# Fitting an antibody Fv to a bacterial tautomerase-domain protein

A surface that mixes charged side chains, exposed backbone and small nonpolar patches poses a chemical problem: a binder must cover the nonpolar atoms while compensating the polar groups for the water they lose. The site considered here, formed by helices and loops of a bacterial 4-oxalocrotonate tautomerase domain-containing protein, was such a surface.

Target sequence: MPFVTLYLPKGCNNKALEKSMREITAAGADTLENTLTRMVRVTVFESEPERVYEGGRHVKELYPVVLFRIGPGRSPEAKDSFMDQIAQILHENLKCPKENVRGYVLDNEEGHHFCIGGKPKDFTKEVKK

Starting Fv: VH: QVQLQESGPGLVKPSETLSLTCTVSGFSIKGKTFHWVRQAPGKGLEWLGVIFSSGSSEYNTPFTSRLTISVDTSKNQFSLKLSSVTAADTAVYYCARAKADHLDHWGQGTLVTVSS VL: EIVLTQSPDFQSVTPKEKVTITCRASQSVDNFLHWYQQKPDQSPKLLIKHASELVSGIPSRFSGSGSGTDFTLTINSLEAEDAATYYCQQSFDFPFTFGQGTKLEIK

Here is the predicted structure of the unmutated complex.
């Protein structure tokens, strides 16, 4: 299950955030192998704007942070394409430089489980046939 | 404007391999997902499979041993090969583009007849 | 595999009338159910996505409703050009599946 977490300061336009979450969902289904829109979760966490620091100083520019968590079975190329599309979507909708979008891919290549209700969920058997 | 066009032999002998190509115009197929769907004469639509941006595929269960979907980005084409065909494989074959899981663009279709 | 059953298989209808076509899924597909129109000798055309979202360029006389297992396509004032076969399709899980189709003819 692709899980995308966005960390943003408060003050972004709500319609632009909603559009971004829908577009990220579609991008996940369009780029990641064996991925449908229902499998993609996008969550936004907002901080107070004054609580963003880099290099020990307050950052006034918009610097979105993207955490992308995913289980095994997707190629590096698909994950890179998805992260690039996320950065482009945030650039276009939130009006920030694309290079301001910082992203981490947190993948589970060794069969660690994504859990639902505390139960491991193995998507690889449904997808890799 | 996105356009898809199927091409290939209209007649295939039993036990041979059906081979079709979908040519895409109006955008690059690189990094996109595409589907094949067929329709036997007078029958409904049957989903065959999908090719993902990585070049990997997912096939409908009856076809997993006979079907190969592949991509050629240099020609902006993707293709279908169905081995060991019978008269039951006679159908119109459609290629289609997916957008967020739904098939928003379809080719015109090409009839393939398996003569017995 | 998710089976989609449409009803009716065939319907002969008069222009200007309201037409209702149903699609029942063998398990919940949430709103991941789409409707296609196929006119004679043509490729399928997407009408409705995600159960109820009308595709841009499709006439407003078409509408979709439902979620879970029971879905409906409605044509509120049938036009002669709407004579076609209609298919539902689920994208909840692979493999994608289609309903068997509903053929509409004009009286």
């Amino acid at each position: 299950m692709p899980f995308v977490t966005l960390y943003l300061p408060k003050g972004c336009n709500n319609k632009a955030l909603e559009k971004s979450m829908r577009e990220i969902t579609a991008a996940g289904a369009d780029t990641l192998e064996n991925t449908l829109t229902r499998m993609v979760r996008v969550t936004v966490f907002e901080s107070e704007p004054e609580r963003v620091y880099e290099g020990g100083r307050h950052v006034k520019e918009l610097y979105p942070v993207v955490l992308f968590r995913i289980g095994p079975g997707r190629s590096p190329e698909a994950k890179d394409s998805f992260m690039d599309q996320i950065a482009q979507i945030l650039h276009e909708n939130l009006k920030c430089p694309k290079e301001n979008v910082r992203g981490y891919v947190l993948d589970n290549e060794e069969g660690h489980h994504f859990c639902i209700g505390g139960k491991p969920k193995d998507f690889t058997k449904e997808v890799k046939k | 404007q996105v356009q898809l066009q199927e091409s290939g032999p209209g007649l295939v002998k039993p036990s041979e391999t059906l081979s079709l190509t979908c040519t895409v115009s109006g955008f690059s197929i690189k990094g996109k997902t595409f589907h094949w769907v067929r329709q036997a004469p007078g029958k409904g639509l049957e989903w065959l499979g999908v090719i993902f941006s990585s070049g990997s595929s997912e096939y409908n269960t009856p076809f997993t041993s006979r079907l190969t979907i592949s991509v050629d980005t240099s020609k902006n084409q993707f293709s279908l090969k169905l081995s060991s065909v019978t008269a039951a494989d006679t159908a119109v074959y459609y290629c289609a583009r997916a957008k967020a899981d739904h098939l928003d663009h379809w080719g015109q279709g090409t009839l393939v007849t398996v003569s017995s | 595999e998710i089976v989609l059953t449409q009803s009716p298989d065939f319907q002969s209808v008069t222009p200007k009338e309201k037409v209702t076509i149903t699609c029942r899924a063998s398990q919940s597909v949430d709103n991941f159910l789409h409707w296609y129109q196929q006119k004679p000798d043509q490729s399928p055309k997407l009408l409705i996505k995600h159960a109820s979202e009308l595709v841009s360029g499709i006439p407003s006389r078409f509408s979709g409703s439902g979620s879970g297992t029971d879905f409906t396509l409605t044509i509120n004032s049938l036009e002669a050009e709407d004579a076609a076969t209609y298919y539902c399709q689920q994208s909840f899980d692979f493999p994608f599946t289609f309903g068997q189709g509903t053929k509409l003819e004009i009286k």

All structures and binding effects described here were inferred by computation, not observed. Binder residues are labelled VH or VL and numbered sequentially along each chain, without an antibody numbering scheme; the remaining residues belong to the target. Each step was compared with the baseline, the best design up to that point.

## Step 1: VH Ser56Arg and VH Ala100Tyr

VH Ser56 grazed target Glu33, while VH Ala100 lay against Ala26 and hydrogen-bonded through its backbone to Asp30. The Ser56Arg and Ala100Tyr substitutions together reduced predicted affinity and were dropped.

The variant could not be placed reliably on the target. Either enlarged side chain may have crowded the interface, but their effects could not be separated.

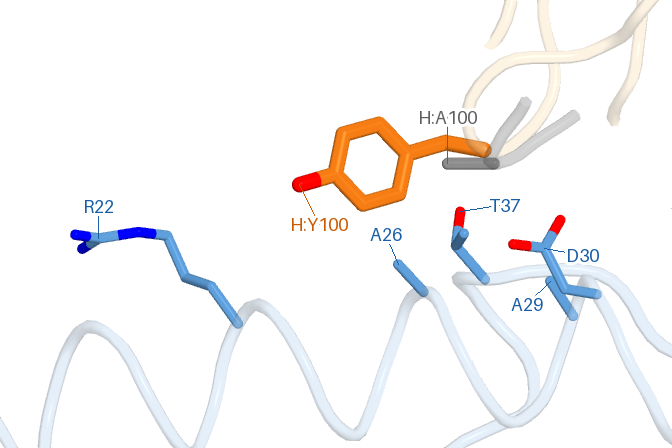
VH Ala100Tyr is shown with the old side chain in gray, the new one in orange and target residues, including Ala26 and Asp30, in blue. The close-ups each come from a single predicted structure, whose polar contacts are dashed; the discussion ignores those that don't recur across predictions.

## Step 2: VH Asp101Glu

In CDR-H3, VH Asp101 rested against target Leu36 and Thr37, hydrogen-bonding to the latter's backbone and side chain. The computed binding verdict on Asp101Glu was steady, and the baseline kept aspartate.

Glutamate reproduced these contacts, suggesting room for a slightly longer acid. Elsewhere, gains and losses apparently balanced: VH Ser56 acquired a hydrogen bond to Glu33, for example, while VH Ala100 lost its bond to Asp30.

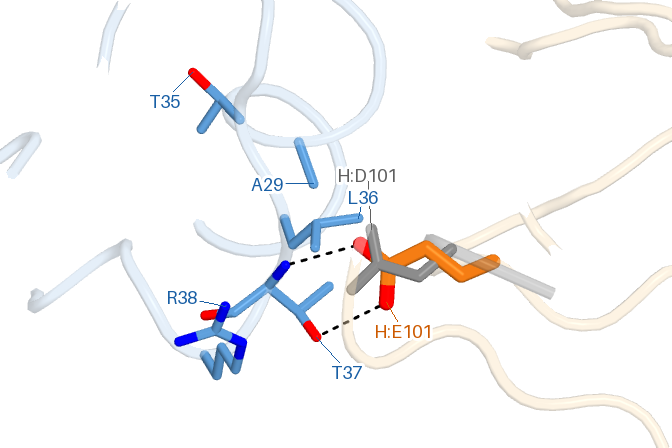
VH Asp101Glu is shown beside target Leu36, Thr37 and Arg38.

## Step 3: VH Ser54Ala and VL Ser91Gly

VH Ser54 touched and hydrogen-bonded to target Glu33, and VL Ser91 just reached Leu36. The modelled effect of Ser54Ala with Ser91Gly on binding was negative, so both serines stayed.

No dependable binding geometry emerged. Each mutation removed a hydroxyl, and glycine may have loosened CDR-L3, but the cause remained unresolved.

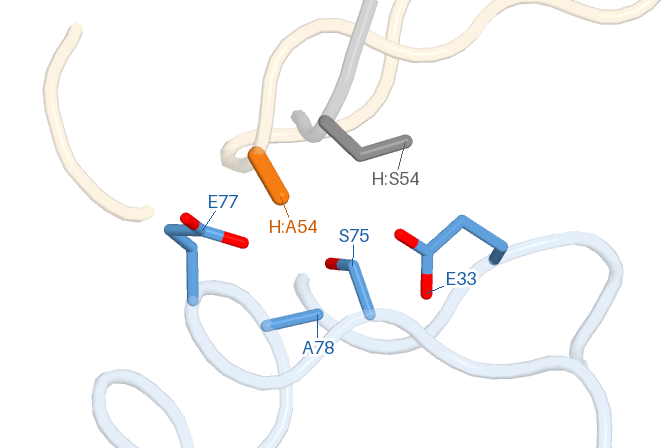
VH Ser54Ala is shown near target Glu33, Ser75, Glu77 and Ala78.

## Step 4: VH Ser54Arg

VH Ser54, the CDR-H2 partner of target Glu33, was next mutated alone. The Ser54Arg substitution lowered predicted affinity and was set aside.

The model of the complex was uncertain. Although a cation might seem suited to the nearby glutamates, arginine was probably too long for the space.

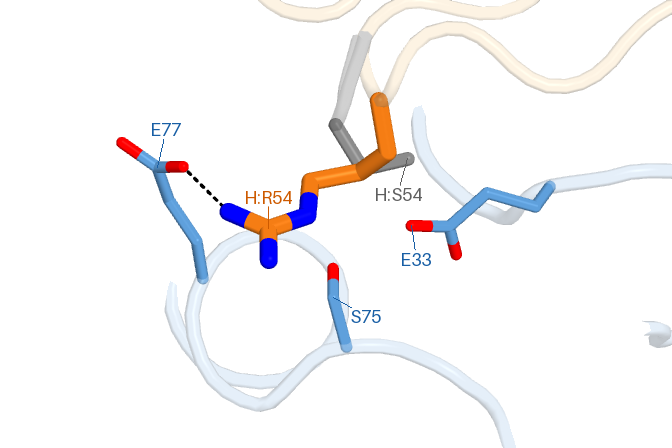
VH Ser54Arg is shown with target Glu33, Ser75 and Glu77.

## Step 5: VH Asp101Trp

VH Asp101Trp replaced the acid that contacted target Leu36 and hydrogen-bonded to Thr37. The verdict was that modelled binding worsened, and the baseline stood.

New contacts could not be assigned with confidence. Since glutamate had been tolerated, the likely difficulty was the indole's bulk, its inability to accept hydrogen bonds as a carboxylate does, or both.

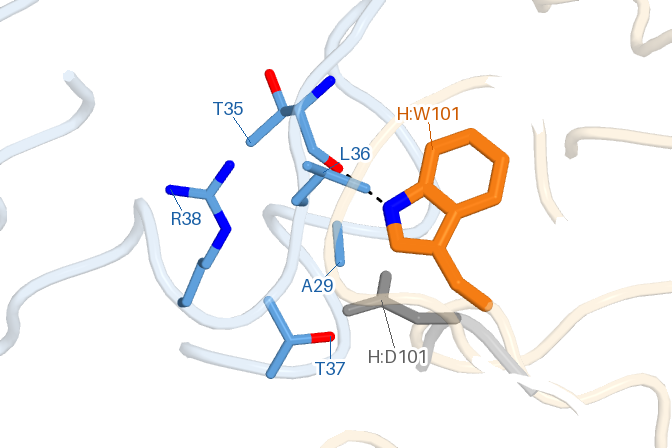
VH Asp101Trp is shown alongside target Thr35, Leu36 and Thr37.

## Step 6: VH Phe52Trp

VH Phe52, in CDR-H2, lay against the target loop residues Glu33 and Asn34. The predicted effect of Phe52Trp on binding was positive, and this variant became the baseline.

Tryptophan kept those contacts, reached Leu32 and hydrogen-bonded to the backbone of Ala29 and Leu32. Unlike a phenyl ring, an indole carries an NH that can satisfy exposed carbonyls. That donor and the broader ring probably outweighed the loss of a hydrogen bond from VH Ser53 to the backbone of target Thr31.

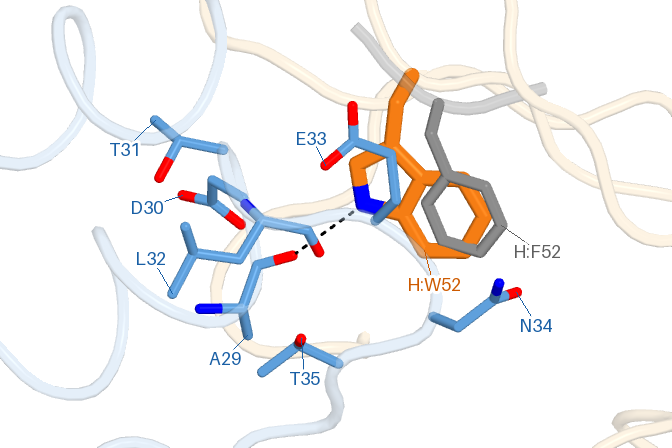
VH Phe52Trp is shown with the target segment from Ala29 to Thr35.

## Step 7: VH Trp52Thr and VL Ser91Ile

VH Trp52 now engaged the target loop and its backbone, whereas VL Ser91 only brushed Leu36. The Trp52Thr and Ser91Ile substitutions greatly reduced predicted affinity and were rejected.

No trustworthy bound arrangement was found. Threonine presumably could not span the space the indole had filled, although crowding by isoleucine may also have contributed.

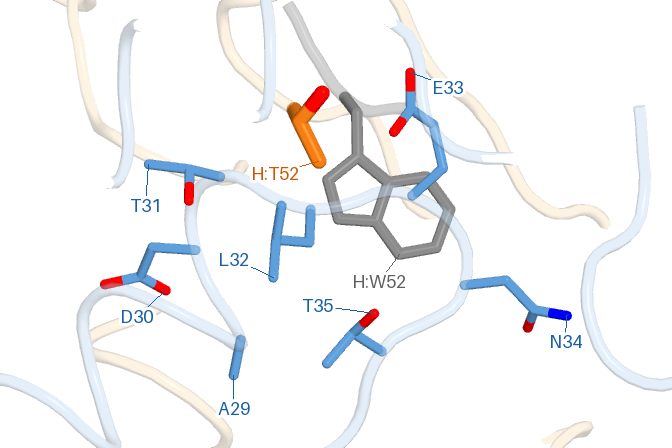
VH Trp52Thr is shown near target Ala29, Leu32, Glu33 and Asn34.

## Step 8: VH Ser56Gly and VL Phe92Trp

In this baseline VH Ser56 leaned on target Glu33. VL Phe92, in CDR-L3, lay against Arg38 and hydrogen-bonded to it through the binder backbone. For Ser56Gly with Phe92Trp, the computed verdict was improved binding, and both were carried forward.

VL Trp92 preserved the Arg38 interactions. VH Gly56 scarcely met Glu33, VH Ser54 lost its packing there, and VH Glu58 gained a hydrogen bond to Asn34. A larger aromatic face may have suited arginine's cation, or glycine may have let CDR-H2 settle; neither mutation was tested alone.

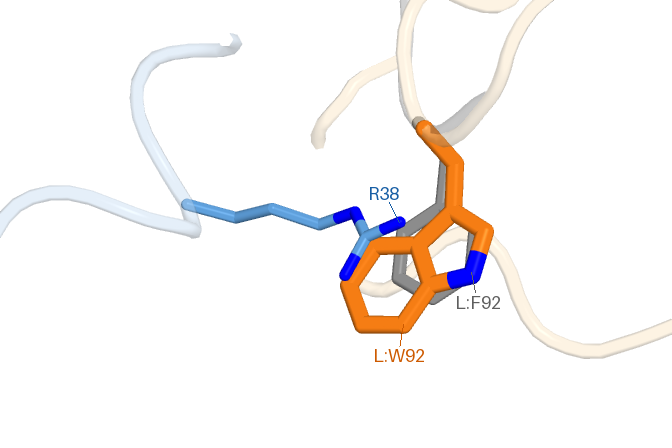
VL Phe92Trp is shown beside target Arg38.

## Step 9: VL Phe32Glu and VL Phe96Val

VL Phe32 contacted target Arg38, and VL Phe96 contacted Leu36. The modelled effect of Phe32Glu with Phe96Val on binding was neutral, so the baseline retained both rings.

VL Glu32 hydrogen-bonded to Thr37, VL Val96 made no lasting contact, and VH Thr33 gained a bond to the backbone of Asp30. New polar interactions may have offset the lost packing.

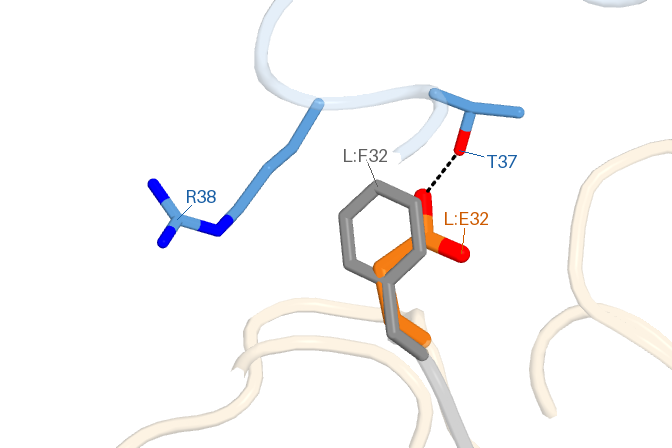
VL Phe32Glu is shown with target Thr37 and Arg38.

## Step 10: VH Ala100His

VH Ala100 sat against the target helix at Ala26, with its backbone bonded to Asp30. The Ala100His substitution reduced expected affinity and was discarded.

Histidine kept these contacts and added packing and a hydrogen bond with Asp30, but neighboring VH Asp101 lost its packing against Leu36. As with tyrosine earlier, a ring here may have displaced CDR-H3, at a cost that extra local contacts did not repay.

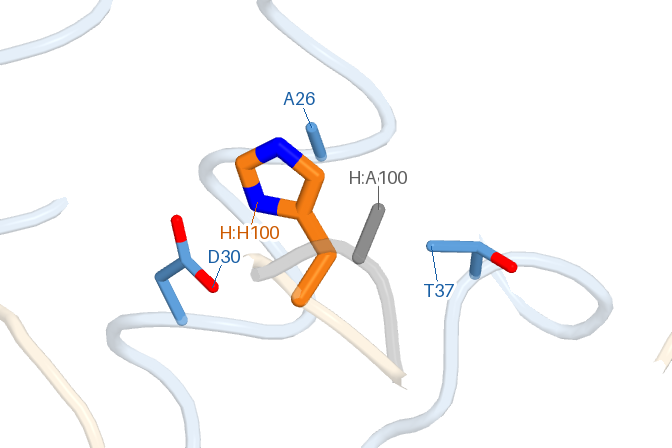
VH Ala100His is shown near target Ala26, Asp30 and Thr37.

## Step 11: VH Lys32Ile

VH Lys32, in CDR-H1, made only glancing contact with target Asp30 and Gln85. The predicted binding verdict on Lys32Ile was steady, and lysine remained.

Isoleucine skimmed Asp30 alone, and VH Glu58 lost its bond to Asn34. The lysine apparently contributed little in this baseline.

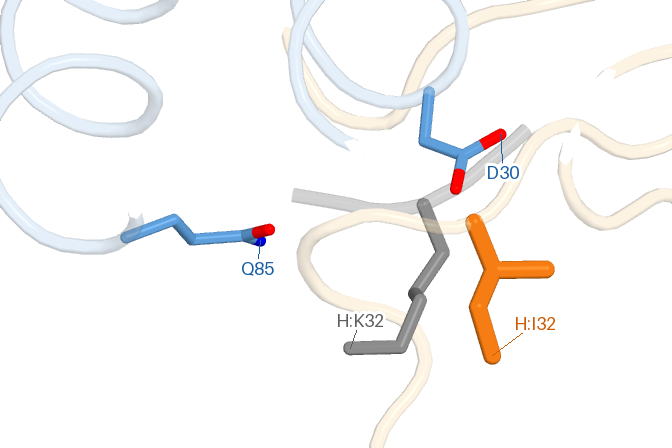
VH Lys32Ile is shown with target Asp30 and Gln85.

## Step 12: VH Glu58His and VH Lys99His

VH Glu58 hydrogen-bonded to target Asn34, while VH Lys99 hardly reached Asp30. The computed effect of Glu58His with Lys99His on binding was positive, and both entered the baseline.

VH His58 maintained the Asn34 bond, and VH His99 lightly touched Ala26 and Asp30. VH Lys32 formed a salt bridge with Asp30 and VL Phe32 met Thr37, although VH Asp101 lost its Leu36 packing and its hydrogen bonds to Thr37. Removing a negative charge near an acidic surface may have helped, but the mixed changes gave neither mutation clear credit.

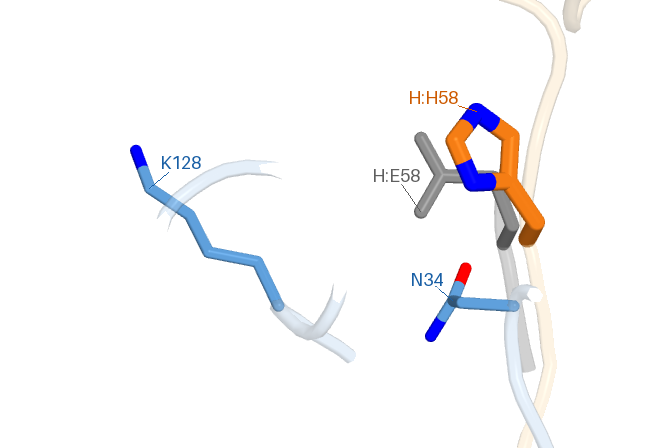
VH Glu58His is shown alongside target Asn34 and Lys128.

## Step 13: VH Ser54Val

VH Ser54 still hydrogen-bonded to target Glu33. The Ser54Val substitution was neutral with respect to predicted affinity and was not adopted.

Valine nestled against Glu33, Glu77 and Ala78, while the VH Lys32 salt bridge disappeared. Packing seemingly compensated for the missing hydroxyl. Taken with the arginine result, this suggested that compactness mattered more here than the hydrogen bond.

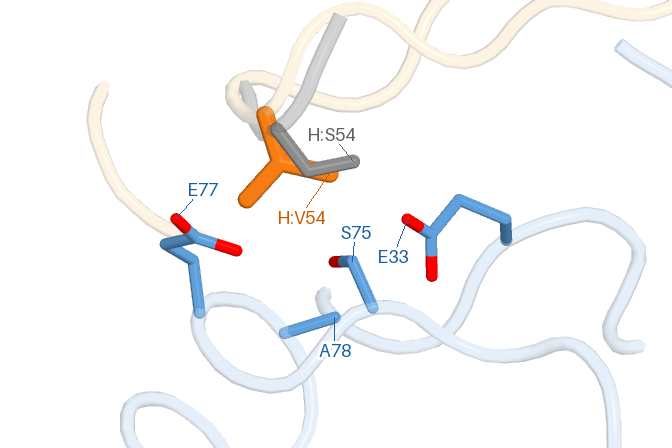
VH Ser54Val is shown near target Glu33, Glu77 and Ala78.

## Step 14: VH Thr33Pro

VH Thr33, in CDR-H1, rested on target Asp30. The verdict on Thr33Pro was that modelled binding improved, making this the new baseline.

Proline kept that contact. VH His99 gained a hydrogen bond to Asp30, and VH Asp101 recovered its Leu36 packing and its bond to the Thr37 backbone, while VL Phe32 withdrew from Thr37. Because proline restricts backbone motion, it may have acted indirectly, steadying CDR-H1 and the adjacent CDR-H3.

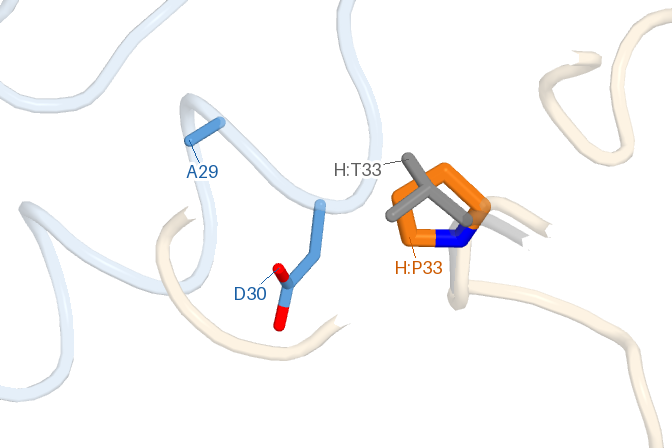
VH Thr33Pro is shown beside target Ala29 and Asp30.

## Step 15: VH Trp52Ser and VL Phe94Tyr

VH Trp52 covered target Thr31 through Asn34 and bonded to the backbone of Ala29 and Leu32. VL Phe94 lay against Asn34 and Leu36. The predicted effect of Trp52Ser with Phe94Tyr on binding was negative, and neither was kept.

VL Tyr94 preserved its predecessor's contacts, whereas VH Ser52 merely grazed Glu33. Loss of the indole was therefore the likelier cause, although it was not isolated.

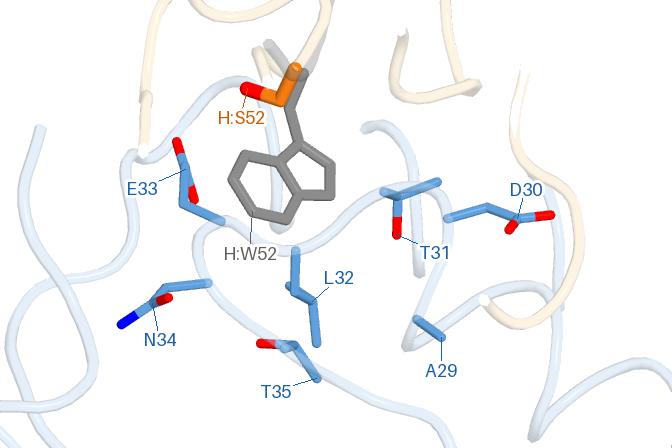
VH Trp52Ser is shown with target residues Ala29 through Thr35.

## The resulting design

The best design was that of step 14, carrying VH Thr33Pro, Phe52Trp, Ser56Gly, Glu58His and Lys99His, together with VL Phe92Trp. Its predicted binding was far better than that of the starting Fv, and its interface was modelled with confidence.

Final Fv: VH: QVQLQESGPGLVKPSETLSLTCTVSGFSIKGKPFHWVRQAPGKGLEWLGVIWSSGGSHYNTPFTSRLTISVDTSKNQFSLKLSSVTAADTAVYYCARAHADHLDHWGQGTLVTVSS VL: EIVLTQSPDFQSVTPKEKVTITCRASQSVDNFLHWYQQKPDQSPKLLIKHASELVSGIPSRFSGSGSGTDFTLTINSLEAEDAATYYCQQSWDFPFTFGQGTKLEIK

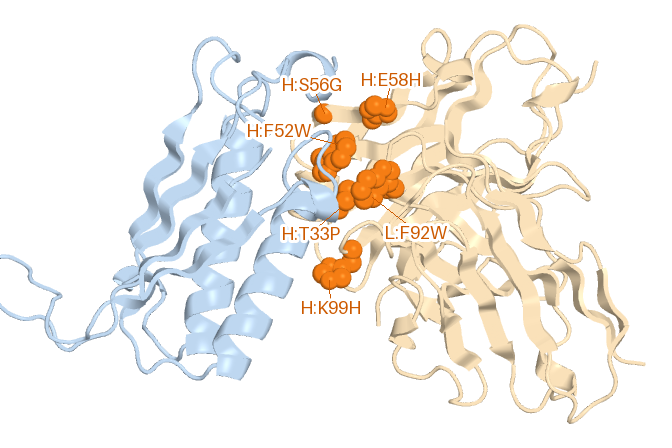
The final complex is shown with the target in pale blue, the binder in pale orange and the side chains that differ from the start as orange spheres.

## What this target wants from a binder

The predictions most clearly favored tryptophan at VH 52, where it covered the target's Thr31 to Asn34 segment and supplied a donor to exposed backbone. Around target Asp30, they favored proline at VH 33 and a small residue at VH 100, with VH Lys32 and VH His99 as polar partners. Either acid at VH 101 suited target Thr37, and compact serine or valine at VH 54 suited Glu33.

In the preferred model, VL Phe94 and VL Phe96 covered target Leu36, while VL Phe32, VL Trp92 and a salt bridge from VL Asp93 engaged Arg38. The rings at VL 32 and 96 could be replaced together with little predicted change. VH Gly56 with VL Trp92, and VH His58 with VH His99, were supported only as pairs.

The predictions argued against rings at VH 100, arginine at VH 54 and tryptophan at VH 101. On the evidence of paired mutations, they also disfavored shrinking VH 52 to a small polar residue.